The target is a RusA family crossover junction endodeoxyribonuclease from Actinomycetes, a type of enzyme that cuts four-way DNA junctions. The site is made mostly of loops, with one residue from a helix and one from a strand. The binder is a 126-residue nanobody, numbered sequentially along its chain. All structures and changes in binding described here are computed, and none has been confirmed by measurement.

Target sequence: MKFTVIGLPVSQGSKRHVGRGIMVESSKNLRPWRDSVTAEARIARDGQMDGALLVACDFYLPRPKGHYGTGRNQGVLKPTAPRHPAKKPDIDKLARAILDALSAAGVYGDDAQVVRLEATKHYVTEHEADPLDVPGVIVTVSQTRSTR

Starting nanobody: QVQLVESGGGLVQAGGSLRLSCAASGRTFIIKTMGWFRQAPGKEREIVGAILIWEGITYYADSVRGRVTISRDYAQNTVYLQMNSLKPEDTAVYYCAALTRYGNLRNTPEENYAYWGQGTQVTVSS

Computed backbone of the complex, before any changes:
């Protein structure tokens, strides 16, 4: 199965103190993001998948302000802007949110079924030929052919 | 298809403040830039400012710099134009417009904006 979720990807697992010994998720946007992933996964699923699974996630992130020019070039990508998002959010935490959403959608019974996880972070590009030109994630879930 | 609807216009005294809203509906995920424009009676329509929706980078025209702020409520698909220290010269119909491609916020011609709202009147009395 394969589906796309549009929105700002949010990482799982960060916590913060709010006082009085209480811990909460550090991103207030995590729940809406996971709900969106779960909803799209429910639309895309064709029954629950059994056996060993491969999950591939391709994340598309917005560029930080420093990648863009100023003044006459406000909003124009600098020629020297880094190609890869070698900064937060951490890719393992991004992938964790996807795996939890897939479980909540009933795509699989247990994320222990995932024997291969492929996750990549990209910056959103200005090129219309790219797979996704707005923030989001492309998720692929497939069965391995380990029985043959 | 994207639909844009402006609100929050009205009559305000010089020196006052007003917040305009632009609500987007339909295929809102294709929007990369939101621009605010205005047209005073007998004048050409001019840009007030713009924002890269996902990046949060803003541009303001010199005529309004320091007096306006563009912000976004991502959850509501709404962009705001906060205007302070209003002058009679700010009297105009204000439009929001959406650009579906990245571009230079300062120099993108208005004809490149694919979707337009119907406008909201702002009147600043002396």

In the starting model, the binder's CDR1 touches target Ile6 and Asp133. CDR2 reaches target Gly7, Leu8 and Pro135 on one side, and Lys65, Tyr68 and Gln74 on the other. CDR3 follows the target loop from Arg72 to Val76 and also meets Glu126 and Glu128. Each trial makes one edit to the binder and compares it with the reference, the best design so far.

Trial 1 is Ile57Arg, in CDR2, and its predicted binding is a large step back from the reference. The isoleucine rests against target Lys65, Tyr68 and Gln74, whereas the arginine variant has no reliable pose. A long, positive side chain probably fits poorly where a compact hydrocarbon sat, especially beside a lysine.

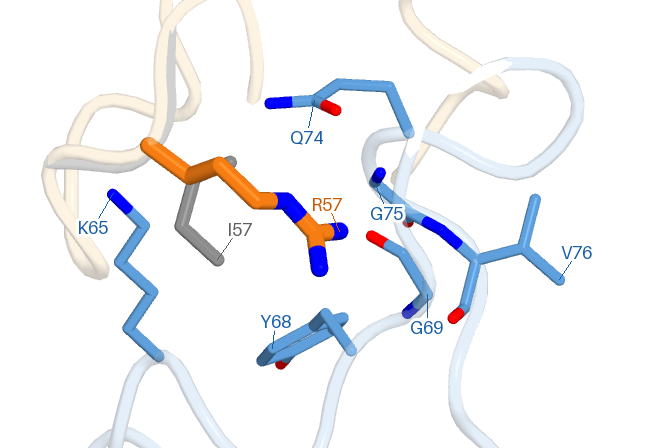
Ile57Arg laid onto the reference pose near target Lys65, Tyr68 and Gln74, with the old side chain gray, the new one orange and target residues blue. Dashes in these pictures mark polar contacts in a single prediction; only those that persist from model to model count as bonds in the text.

In trial 2, the Glu55Phe change in CDR2 seems to hurt modelled binding badly. The glutamate lies against target Tyr68 and forms a hydrogen bond with it. Phenylalanine cannot make that bond, and it replaces a charge with a bulky ring. Either could explain why the variant is not placed with confidence.

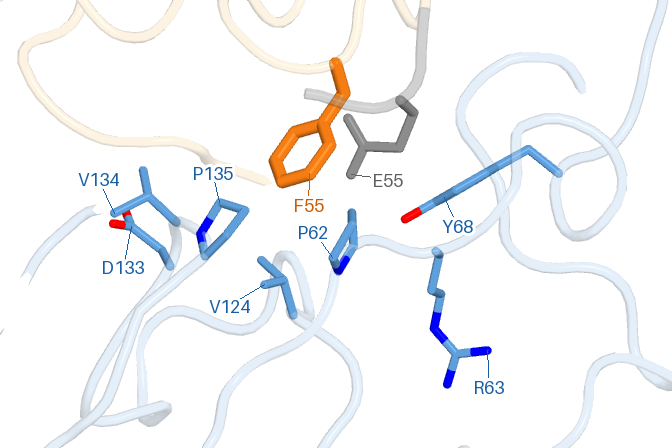
Glu55Phe with target Pro62, Arg63 and Tyr68.

In trial 3, Ile57Phe is predicted to be unfavorable for binding, though less so than arginine. No dependable pose replaces the isoleucine's contacts with target Lys65, Tyr68 and Gln74. Because phenylalanine is also nonpolar, the result suggests that size or shape matters here as well as charge.

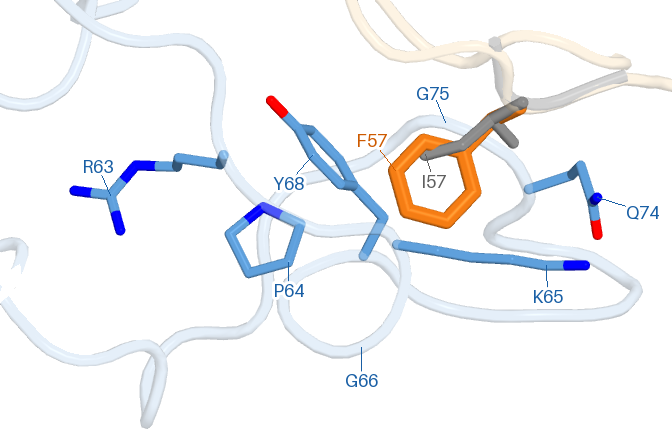
Ile57Phe laid onto the reference pose near target Lys65, Tyr68 and Gln74.

Trial 4 tests Leu105Gln, in CDR3, and the variant's computed binding falls far short of the reference. The leucine nestles against target Gln74 and Gly75, and its main chain hydrogen-bonds to that of Gln74. With glutamine, the binder's position becomes uncertain. Glutamine has the same backbone groups, so the likely fault is a side chain that fails to hold them in place.

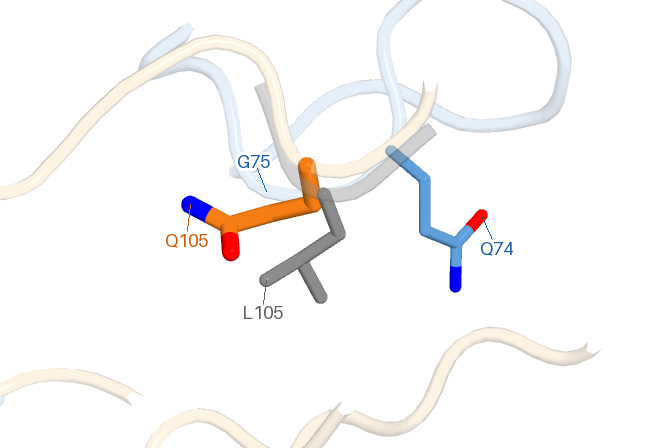
Leu105Gln laid onto the reference pose beside target Gln74 and Gly75.

In trial 5, Asn107Lys, also in CDR3, is expected to disfavor complex formation. The asparagine only grazes target Arg72, yet the lysine variant yields no trustworthy pose. So faint a contact explains little, although repulsion between two positive side chains is plausible.

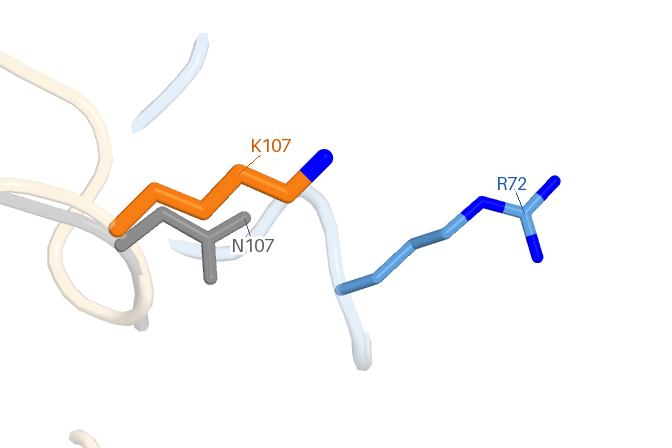
Asn107Lys beside target Arg72.

Trial 6 is Ile57Val, a predicted improvement on the reference. Valine keeps the contacts with target Lys65 and Tyr68 but lets go of Gln74, which binder Tyr59 now touches. It is branched and nonpolar like isoleucine, but one carbon smaller. Together with the arginine and phenylalanine results, this suggests a tight space that suits a small side chain. The Ile57Val design becomes the reference.

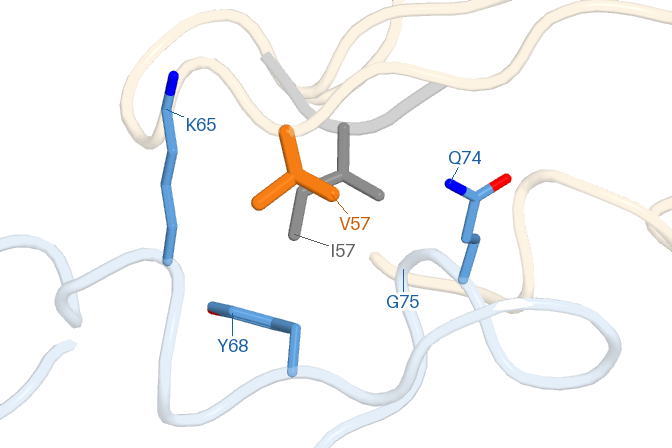
Ile57Val with target Lys65, Tyr68 and Gln74.

In trial 7, the Phe29Asn change in CDR1 appears to do great harm to predicted binding. The phenylalanine ring leans on Ile6, in a target strand, and without it no convincing pose emerges. A small polar amide is probably a poor cover for this hydrophobic side chain.

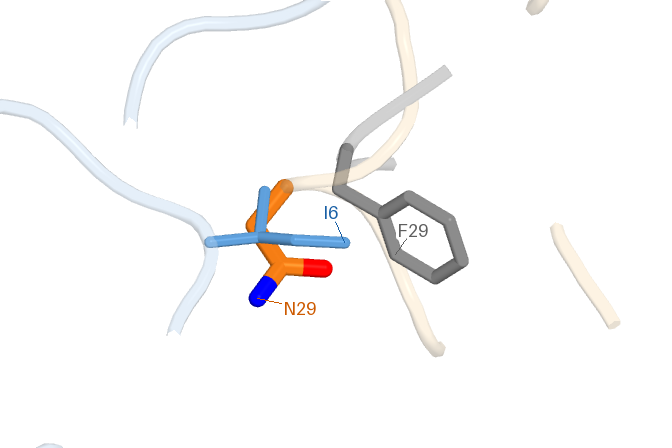
Phe29Asn beside target Ile6.

In trial 8, Trp54Gln, in CDR2, is computed to be strongly unfavorable for binding. In the reference, the tryptophan lies across target Gly7 and Pro135. The glutamine variant cannot be positioned reliably. Glycine and proline offer surfaces that suit a flat aromatic ring, and a narrow, flexible side chain presumably cannot span them.

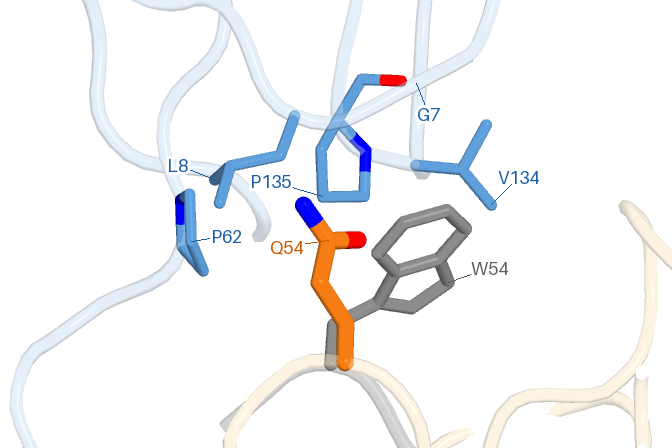
Trp54Gln laid onto the reference pose near target Gly7, Leu8 and Pro135.

Trial 9 tests Leu105Phe, and the variant's predicted binding greatly underperforms the reference. Leucine's fit against target Gln74 and Gly75, with its main-chain hydrogen bond, again gives way to an uncertain pose. Since both a polar amide and a nonpolar ring fare badly, hydrophobicity alone seems insufficient here.

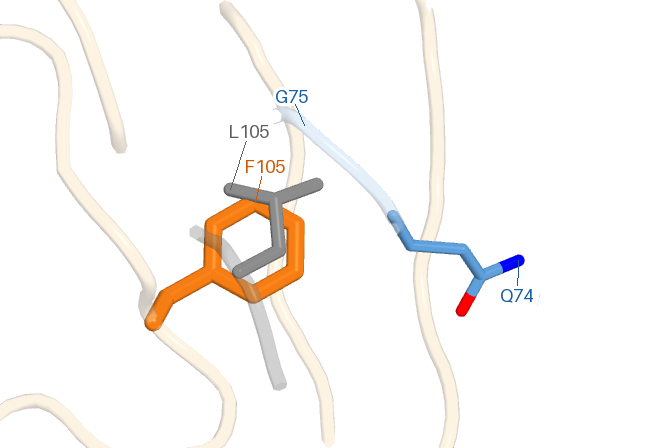
Leu105Phe laid onto the reference pose beside target Gln74 and Gly75.

In trial 10, Gly56Glu, in CDR2, is expected to leave complex formation essentially unaffected. Both glycine and glutamate merely brush target Lys65, so the opposite charges form no salt bridge. Elsewhere, binder Glu55 gains contact with target Arg63, Tyr60 makes a backbone hydrogen bond with target Gln74, and Arg106 bonds to the backbone of target Arg72. These additions bring no clear benefit, and the edit is not kept.

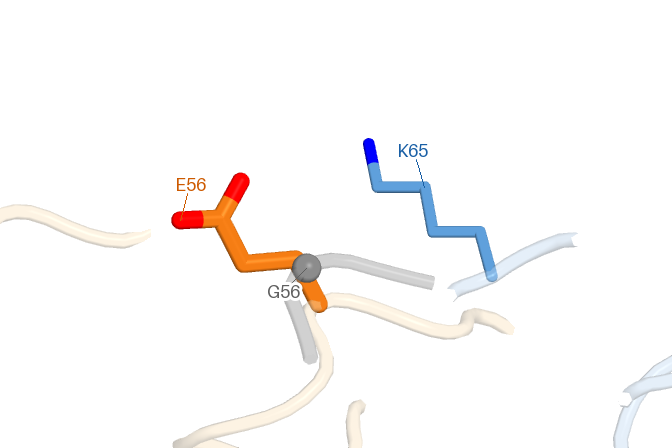
Gly56Glu beside target Lys65.

Trial 11 is Tyr102Lys, in CDR3, which advances on the reference in predicted binding. The tyrosine, which touched target Glu126 at the start, now rests on Val124. Lysine instead lies along Glu126, forms a salt bridge with it, and hydrogen-bonds to target Tyr68. A flexible chain with a positive tip appears well matched to this acidic spot. Meanwhile, binder Lys32 gains contact with target Val134, and Trp54 loses its contact with target Gly7. The reference becomes Ile57Val+Tyr102Lys.

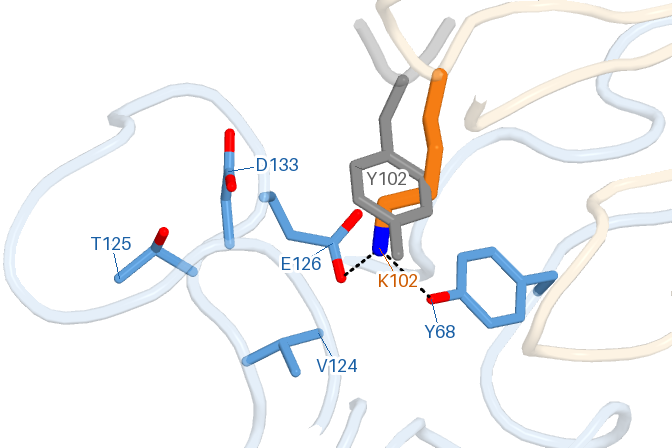
Tyr102Lys with target Tyr68, Val124 and Glu126.

In trial 12, the Lys32Trp change in CDR1 seems to damage computed binding severely. The lysine touches target Asp133 and Val134 and makes a salt bridge with the aspartate. Tryptophan leaves no credible pose. It removes the charge pairing and adds rigid bulk, and this trial cannot separate the two effects.

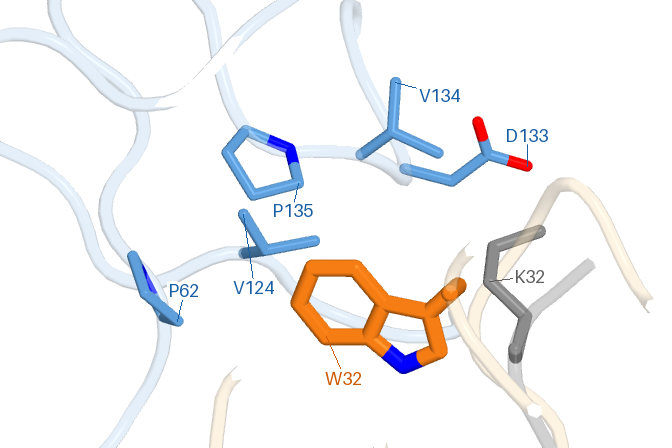
Lys32Trp with target Asp133, Val134 and Pro135.

In trial 13, Glu55Trp is predicted to be highly unfavorable for binding. By now the glutamate lies against target Tyr68 without its earlier hydrogen bond, yet replacing it still leaves the pose unresolved. That bond therefore cannot be the whole explanation. The results with phenylalanine and tryptophan both suggest that this position resists large rings, benefits from a negative charge, or both.

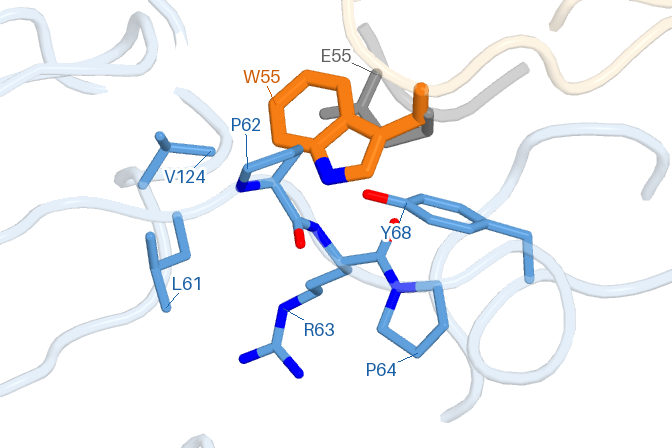
Glu55Trp laid onto the reference pose near target Pro62, Arg63 and Tyr68.

Trial 14 tests Phe29Tyr, and the variant's modelled binding roughly parallels the reference. Tyrosine sits on target Ile6 just as phenylalanine does, and its hydroxyl adds no new contact. Set beside the asparagine result, this points to the ring as the useful feature. The reference keeps Phe29.

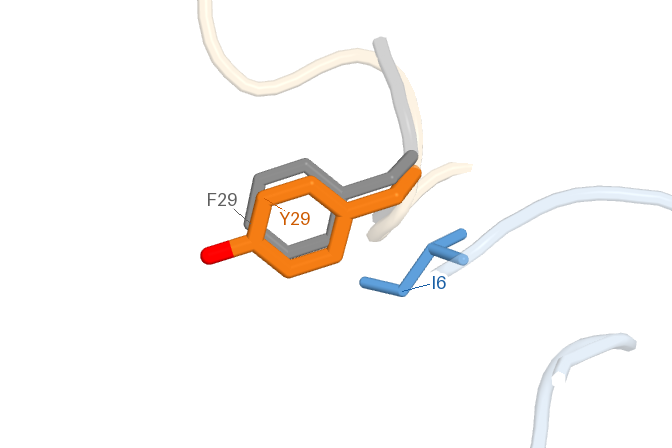
Phe29Tyr beside target Ile6.

In trial 15, Leu105Met is expected to disfavor complex formation strongly. Methionine makes only glancing contact with target Gln74 and Gly75, and the main-chain hydrogen bond to Gln74 disappears. It is nonpolar and close to leucine in size, but unbranched. All three replacements here are consistent with leucine's particular shape seating the CDR3 backbone against the target loop.

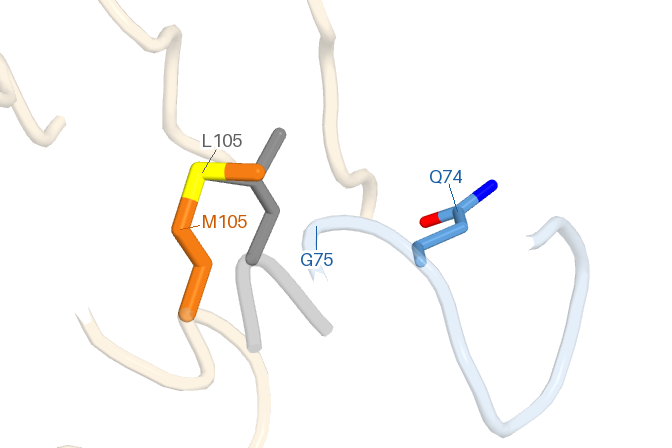
Leu105Met beside target Gln74 and Gly75.

Trial 16 is Leu52Met, in CDR2, and its predicted binding is a step up from the reference. Leucine touches only target Tyr68, while methionine keeps that contact and extends to Gly75. Binder Val57 also gains contact with target Gln74. The longer, more flexible chain probably fills space that leucine leaves open, so the exchange that is costly at position 105 suits these surroundings. The reference becomes Leu52Met+Ile57Val+Tyr102Lys.

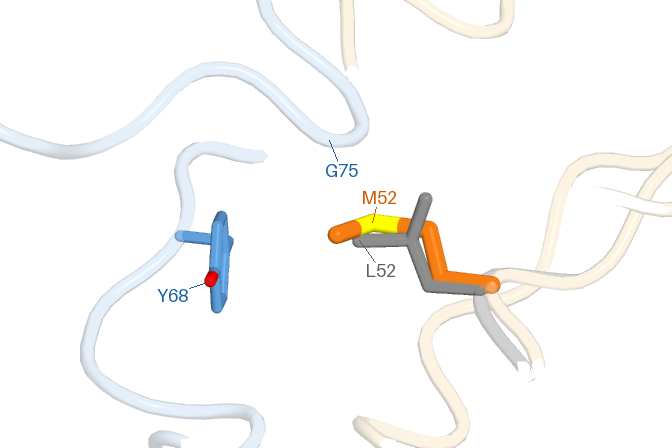
Leu52Met with target Tyr68 and Gly75.

In trial 17, the Tyr59Arg change in CDR2 appears to hurt predicted binding greatly. Like tyrosine, arginine lies against target Gln74, and it adds hydrogen bonds to the backbone of target Arg72 and Gln74. Binder Trp54 and Glu55 gain contact with target Gly7 and Pro62, respectively, and Leu105 forms a main-chain bond with target Gly75. However, binder Lys32 loses contact with target Val134, Met52 with Gly75, and Val57 with Gln74. The lost packing, or an added positive charge near target Arg72, may outweigh the new bonds, but the contacts do not clearly account for so large a drop. Tyr59 stays.

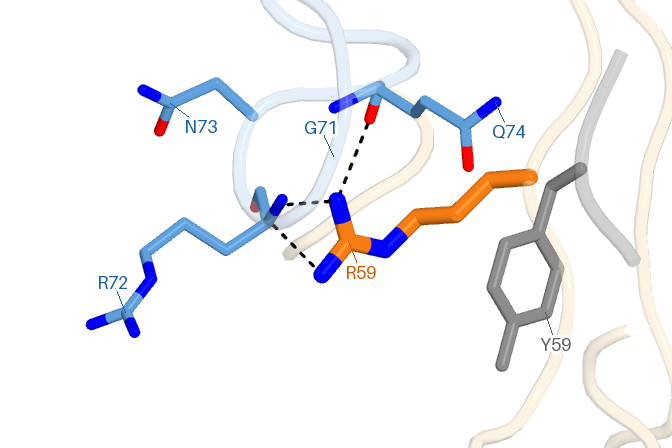
Tyr59Arg with target Arg72, Asn73 and Gln74.

The best design overall is Leu52Met+Ile57Val+Tyr102Lys. It is predicted to bind far better than the starting nanobody, and its interface is modelled with confidence.

Final nanobody: QVQLVESGGGLVQAGGSLRLSCAASGRTFIIKTMGWFRQAPGKEREIVGAIMIWEGVTYYADSVRGRVTISRDYAQNTVYLQMNSLKPEDTAVYYCAALTRKGNLRNTPEENYAYWGQGTQVTVSS

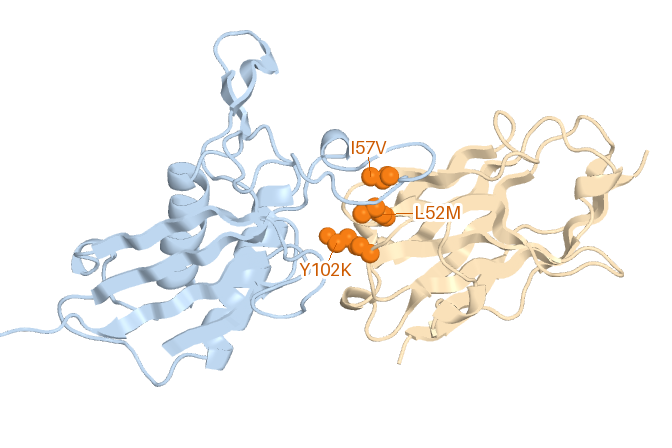
The final complex, with the target pale blue, the binder pale orange and the side chains changed by Leu52Met+Ile57Val+Tyr102Lys as orange spheres.

The predictions favor a binder that fits closely around target Tyr68, Gln74 and Gly75. On the binder, this means a flexible methionine at 52, a small branched valine at 57, glutamate at 55, tyrosine at 59 and, over every alternative tried, leucine at 105. Hydrogen bonds from binder Thr58, Asn104, Leu105 and Arg106 also hold the target loop between Gly71 and Gln74, although only Leu105 among these is tested by an edit.

Beyond that loop, the predictions favor aromatic rings on nonpolar surfaces: phenylalanine or tyrosine at binder position 29 for target Ile6, and tryptophan at 54 for target Pro135. They also favor lysines at binder positions 32 and 102, paired with target Asp133 and Glu126.

They weigh against large rings at binder positions 32, 55, 57 and 105, and against polar amides at 29, 54 and 105. Positive charge is favored where it meets an acidic partner, but not at 57, 59 or 107, near target Lys65 or Arg72. Extra hydrogen bonds alone do not ensure better predicted binding, particularly when existing packing is lost in making them.